Sequence changes in a nanobody against a Fictibacillus HEPN protein

The target is a Swt1-like HEPN domain-containing protein from Fictibacillus, and the sequence used may be a single domain of it.

Target sequence: MQEQIRHMKNAYAQLYEIENTLRLIITSTMETKYGANWYNIISIKLLKRRPHKEFINLNFHELITLFRISPELIKIFPINIIKSFPSIYPIRNKIAHCKYLNDDELLKLNNFHLRFINVLSSMQKVKIDRYSIETFGKH

Starting nanobody: DVQLQASGGGSVQAGGSLRLSCVASQNIGSFIILGWYRQVPGSQRERVALISSVFTDFAGSVEGRFTISRDNAKNSIYLQMNNLKPEDSAVYYCRALFGGDYWGQGTQVTVSS

A model of the two together, with the target as the first chain:
């Protein structure tokens, strides 16, 4: 009981970080291109309809859909990472319904979370290098 | 209904530093994303920095010069601004997202050459 509770706390934390980092990346990327009204704009442009709920209320698979259909978002992650997100949908649904994960599911989520964090770290390094090159190149 | 109080603005010479603070009236742990935006008169607010639990994002114009942090115990987020330039002059607003969508009242930053 105590060990399973600890595992589920960690699993929830991993999912929380993945899902909400995706919301941050979507928000920052789309605000840069479309401004403050970005969600209404992309809903009409990409989804061909007005939004029926606020962006915060999109569930995990809806966030991944935005990454797949948007030219600005699809290239942020390696395509193999984007294609692998659906493999954790059953795990995400179990966590959302307060169901225990077995050892294989815990391992799968942990490995996915590590890959995700490593990709984020690489993204930060690439952005810094590009900025430095552009700054020095113009002097 | 959440209130955000931004402070720490002021006047500084180019190359100088400032630290902005934003204090929330409620536990900031209820907000998924916190951040700073800035606005020059006649322009729209532009994103400066966002922070989640594991990721920070910066506008290209400030990357490498600014850092963002949060202190959940003090219900606060901070923007450390180094190597300031005249083009950084603006009203800076803090924002709390995904527990609502709330803005602070803003704090003026003026950088003179």
């Amino acid at each position: 009981m105590q060990e399973q509770i600890r595992h589920m706390k960690n699993a929830y934390a991993q999912l929380y970080e993945i899902e909400n980092t995706l919301r941050l990346i979507i928000t920052s990327t789309m605000e840069t291109k479309y401004g403050a009204n970005w969600y209404n704009i992309i809903s009409i442009k990409l989804l061909k309809r007005r939004p029926h709920k606020e962006f915060i209320n999109l569930n995990f698979h809806e966030l991944i859909t935005l990454f797949r259909i948007s030219p600005e978002l699809i290239k942020i992650f390696p395509i193999n990472i984007i294609k692998s997100f659906p493999s954790i949908y059953p795990i995400r649904n179990k966590i959302a319904h307060c169901k225990y994960l077995n050892d294989d599911e815990l391992l799968k989520l942990n490995n996915f979370h590590l890959r995700f964090i490593n990709v984020l770290s690489s993204m930060q390094k690439v952005k810094i290098d590009r900025y430095s090159i552009e700054t020095f190149g113009k002097h | 209904d959440v209130q955000l109080q931004a402070s720490g603005g002021g006047s500084v010479q180019a190359g100088g530093s400032l630290r902005l603070s934003c204090v929330a009236s409620q536990n900031i742990g209820s907000f998924i994303i916190l951040g700073w935006y800035r606005q020059v008169p006649g322009s729209q607010r532009e994103r400066v920095a966002l922070i989640s639990s594991v990721f920070t994002d910066f506008a290209g114009s400030v990357e490498g010069r600014f850092t963002i942090s949060r202190d959940n115990a003090k219900n606060s987020i901070y923007l450390q601004m180094n190597n300031l330039k005249p083009e950084d002059s603006a009203v800076y607003y803090c924002r709390a997202l995904f527990g609502g969508d709330y803005w602070g009242q803003g704090t003026q930053v003026t950088v003179s050459s």

The site is mostly helical. It combines hydrophobic residues (L24, I25, I117, L120, M123) with polar and acidic ones (E17, N20, T21, S28, E31, T32). Both chains are numbered sequentially, without an antibody numbering scheme. All structures and binding outcomes here come from computation, not from experiment.

Every change is made in the nanobody and compared with the parent sequence, the best design up to that round.

1. The first round combines I33L in CDR1 with R95K and F98L in CDR3. In the parent, I33 packs against target R23 and L24, R95 forms a salt bridge with target E31, and F98 grazes target I56. The variant ranks worse and is discarded. It has no reliable pose, and none of the three changes can be singled out.

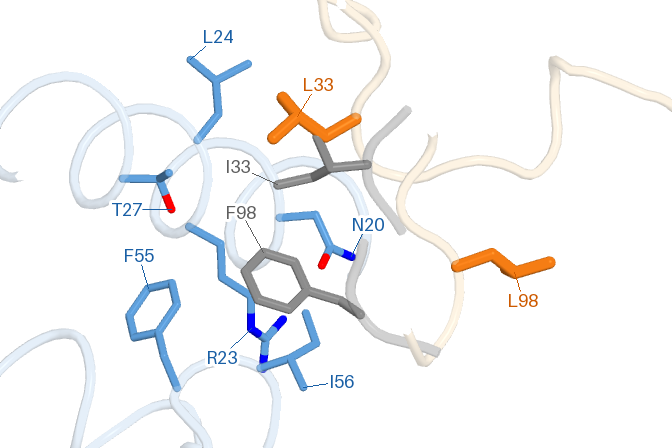
I33L and F98L near target R23, L24 and I56, with old side chains gray, new ones orange and target residues blue. Throughout, dashed lines are the polar contacts of just the one model drawn; a bond that most other predictions lack is treated as absent in the text.

2. I32V in CDR1 is paired with S53R and D57N in CDR2. I32 rests on target N20 and I56, while S53 only brushes target Y16 and E17, and D57 target L24 and S28. The predicted effect is negative, so the parent stays. The complex cannot be modelled with confidence, and the cause is unresolved.

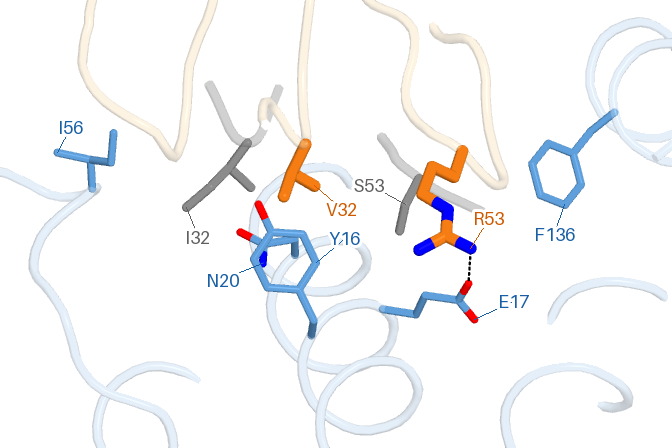
S53R and I32V near target Y16, E17, N20 and I56.

3. This round makes F31I, I33P and S52N. F31 has no consistent contact, I33 lies against target R23 and L24, and S52 in CDR2 skims target T21 and L24. The set is predicted to be beneficial and becomes the parent. In a shifted pose, I31 packs on target Y16, E17 and N20, and P33 on L24. N52 hydrogen-bonds to target T21 and packs on L24, while S53 gains a hydrogen bond to target E17. These additions plausibly help, but the round cannot divide the credit.

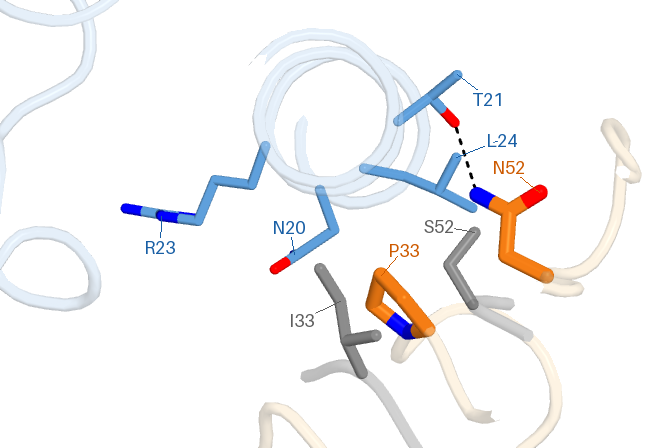
I33P and S52N beside target N20, T21, R23 and L24.

4. I32L is tested with F55G and F58Q, both in CDR2. I32 now touches target Y16, F55 covers target L24, I25, L120, M123 and Q124, and F58 has no lasting contact. Predicted binding is weaker, and the changes are dropped. No dependable pose emerges. Losing the ring from a largely hydrophobic patch is a likely cause, though it is not isolated here.

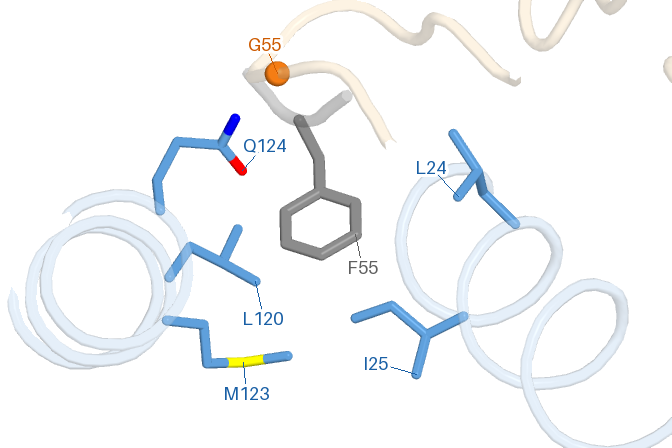
F55G, with the variant overlaid on the parent's pose, near target L24, I25, L120, M123 and Q124.

5. N52S restores the original serine in place of the asparagine that bonds to target T21 and packs on L24. The variant ranks far worse and is rejected. Its placement is uncertain, but serine may be too short to make both contacts. This suggests that N52 contributes to the gain in round 3.

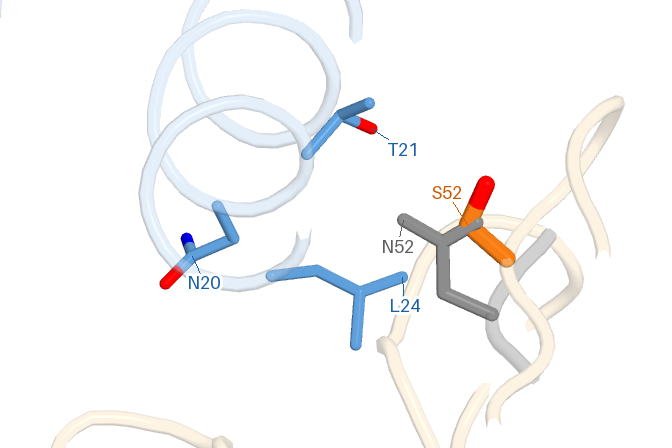
N52S beside target N20, T21 and L24.

6. I31F, S53G and F55S are made together. They replace the side chains that pack on target Y16, E17 and N20, bond to target E17, and cover the patch around target L120, respectively. The predicted effect is strongly negative, and the parent is retained. With no trustworthy pose and three contact points altered, the individual costs are unknown.

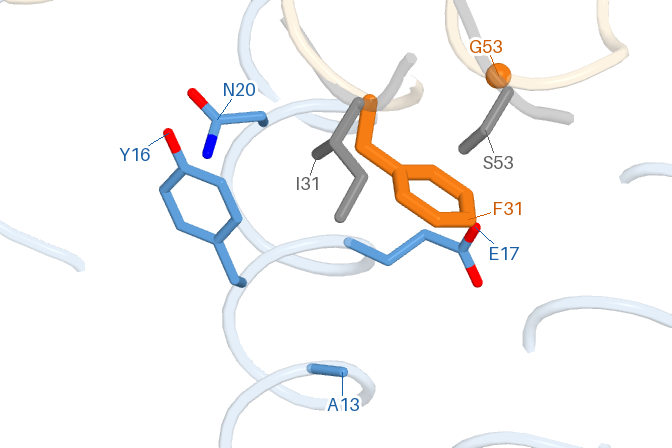
I31F and S53G, with the variant overlaid on the parent's pose, near target A13, Y16, E17 and N20.

7. F55S alone removes the ring lying on target L24, I25, L120, M123 and Q124. Predicted binding is much weaker, and the parent keeps F55. The model finds no convincing pose. A small polar side chain presumably leaves the hydrophobic patch uncovered, which could also account for round 6.

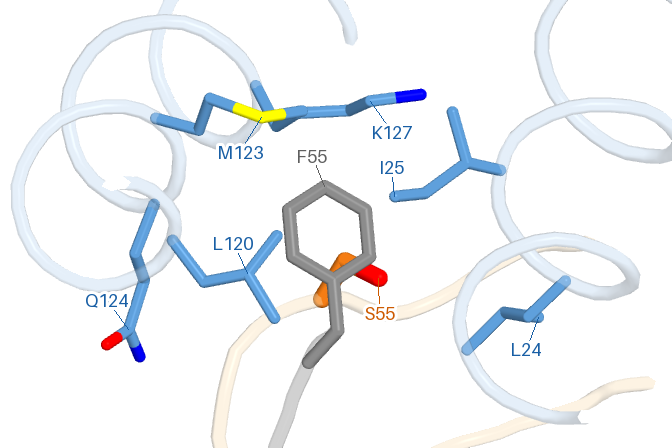
F55S at target L24, I25, L120, M123 and Q124.

8. D57L replaces an aspartate that hydrogen-bonds to target S28 in the current parent. The change is predicted to be strongly deleterious and is not kept. No pose is well supported, but a leucine side chain cannot form that bond.

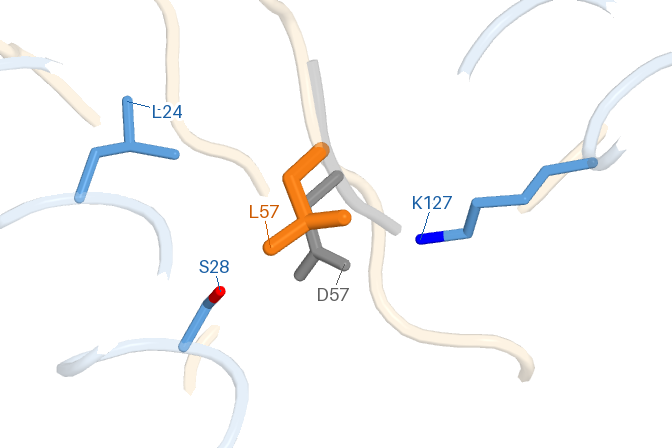
D57L near target L24, S28 and K127.

9. N52I puts a branched hydrophobic residue where asparagine meets target T21 and L24. It ranks far below the parent and is set aside. The binding mode is unresolved. Isoleucine might suit L24, but its side chain offers T21 no hydrogen bond.

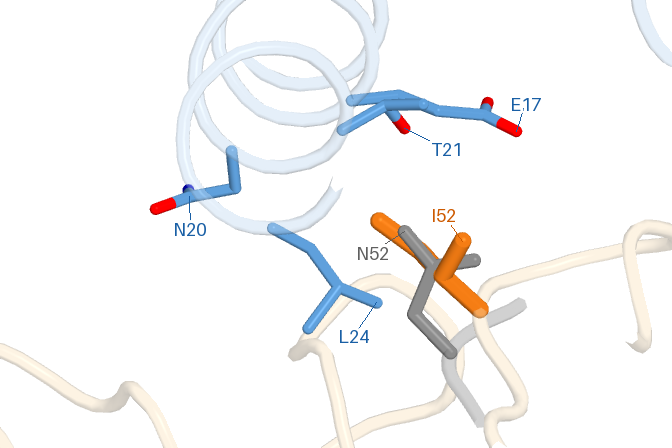
N52I near target E17, N20, T21 and L24.

10. D57Q exchanges the aspartate bonded to target S28 for a longer, uncharged amide. Predicted binding is much weaker, so D57 remains. The variant has no reliable pose. Since glutamine can form hydrogen bonds, rounds 8 and 10 together suggest that aspartate's short reach or negative charge matters, the latter perhaps because target K127 is nearby.

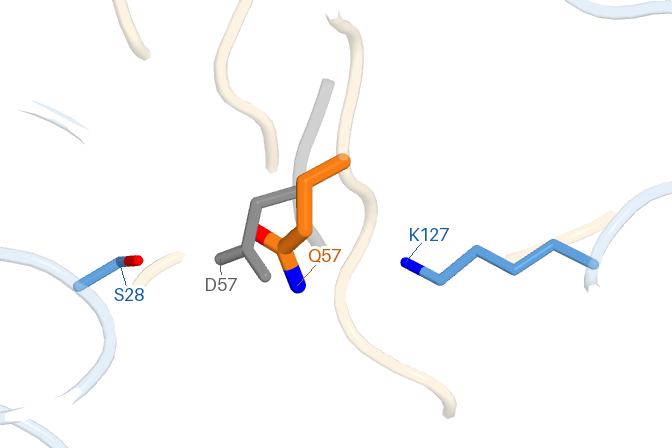
D57Q near target S28 and K127.

11. F55W enlarges the ring that packs on target L24, I25, L120, M123 and Q124. The variant ranks better and is the new parent. W55 touches the same residues, and its broader indole probably covers them more fully. The pose also moves: nanobody L34 and L50 gain contacts with target L24 and S28, while I31 leaves target Y16 and P33 leaves L24.

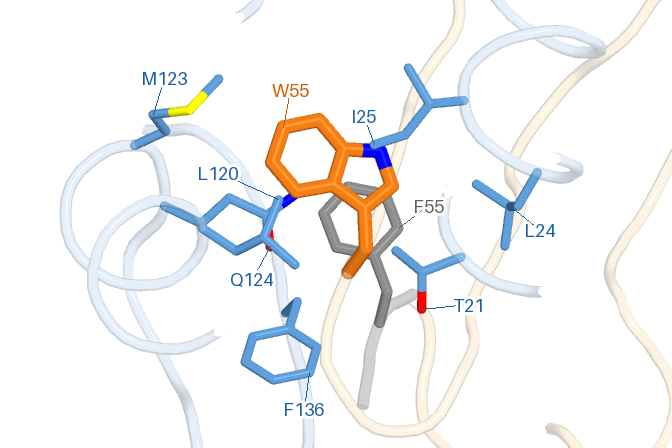
F55W against target L24, I25, L120, M123 and Q124.

12. N52W introduces a large aromatic residue in place of the asparagine contacting target T21 and L24. The predicted effect is strongly negative, and the change is discarded. W52 still bonds to target T21 and packs on Y16, N20, T21 and L24, and D57 gains a salt bridge with target K127. However, the pose shifts, taking nanobody V54 off target E17 and T21, and L34 off target L24. The bulk may disturb the surrounding fit, although the contacts alone do not explain so large a drop.

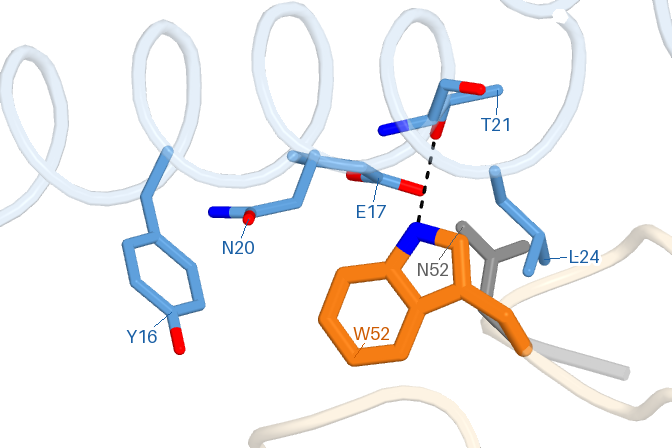
N52W among target Y16, E17, N20, T21 and L24.

13. N52T substitutes a short, branched hydroxyl side chain for the amide that bonds to target T21 and rests on L24. The change is predicted to be strongly deleterious, leaving the parent as it is. No clear pose is obtained. Taken together, the serine, isoleucine, tryptophan and threonine variants suggest that this position needs both the size and the hydrogen-bonding geometry of asparagine.

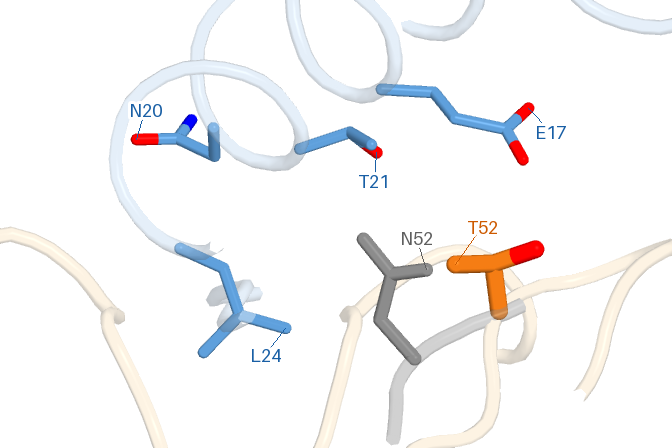
N52T near target E17, N20, T21 and L24.

14. I32A shortens a CDR1 side chain that by now has no stable target contact. Predicted binding is much stronger, and the variant becomes the parent. A32 itself only grazes target Y16. In the shifted pose, its neighbour I31 packs on target Y16 and E17, and P33 gains target N20. Nanobody L34 and L50 lose their contacts with target L24 and S28, and T56 loses a hydrogen bond to target Q124. Removing bulk may let CDR1 settle against the helix, an indirect effect that the contacts only partly explain.

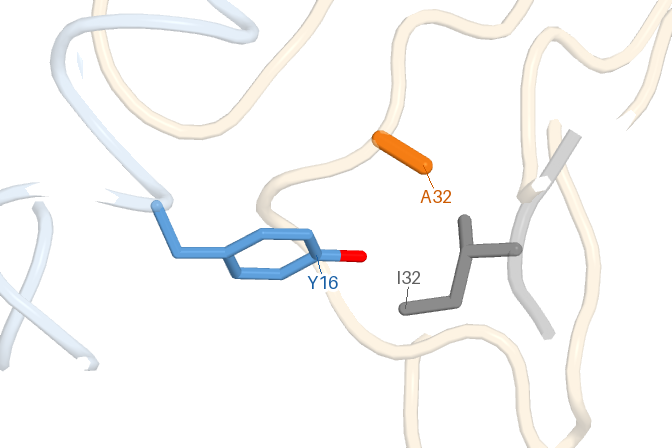
I32A near target Y16, with the earlier nanobody overlaid on the new pose.

15. W55S removes the indole that packs on target I25, L120, M123 and Q124. The variant ranks far worse and is not carried forward. S55 touches only target L24, so the likely cause is lost coverage of the hydrophobic patch, consistent with round 7.

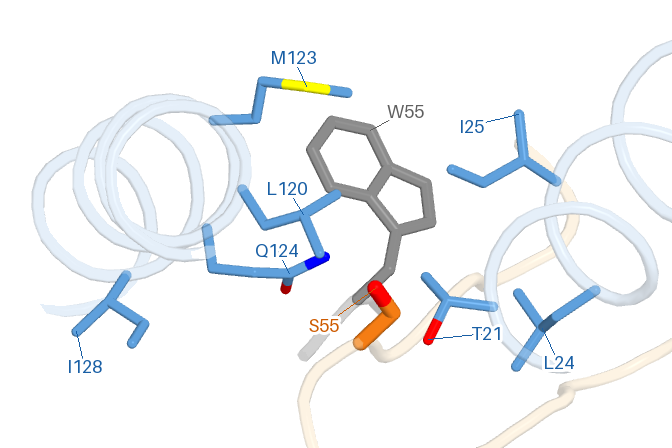
W55S near target L24, I25, L120, M123 and Q124.

The best design overall is that of round 14, which carries F31I, I32A, I33P, S52N and F55W. It ranks far better than the starting nanobody, and its interface is predicted with confidence.

Final nanobody: DVQLQASGGGSVQAGGSLRLSCVASQNIGSIAPLGWYRQVPGSQRERVALINSVWTDFAGSVEGRFTISRDNAKNSIYLQMNNLKPEDSAVYYCRALFGGDYWGQGTQVTVSS

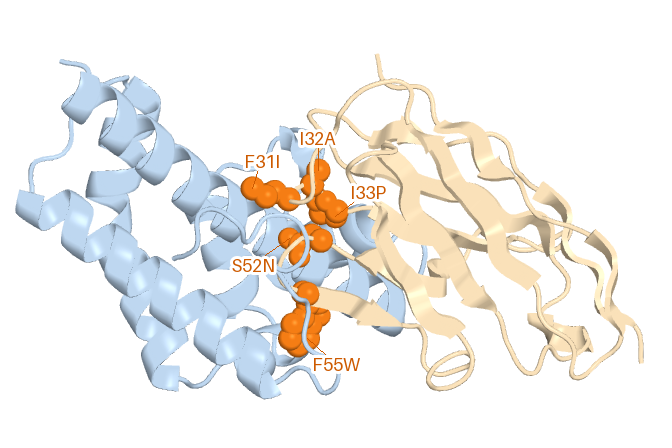
The final complex, with the target pale blue, the nanobody pale orange and the side chains that differ from the start as orange spheres.

Against this target, the predictions favor a CDR2 with a large aromatic residue at 55, preferably tryptophan, covering target I25, L120, M123 and Q124. They also favor asparagine at 52, bonded to target T21, and aspartate at 57, beside target S28. In CDR1 they favor a small alanine at 32. Its neighbours I31 and P33 pack along target Y16, E17, N20 and L24, although neither is tested alone.

The modelled interface also relies on contacts that no round isolates. S53 bonds to target E17, and V54 packs on target T21, I117 and L120. Framework Y37 and R47, together with R95 of CDR3, surround target E31 with a hydrogen bond and salt bridges.

The predictions argue against serine at 55, leucine or glutamine at 57, and every tested replacement of N52, including one that touches more of the target.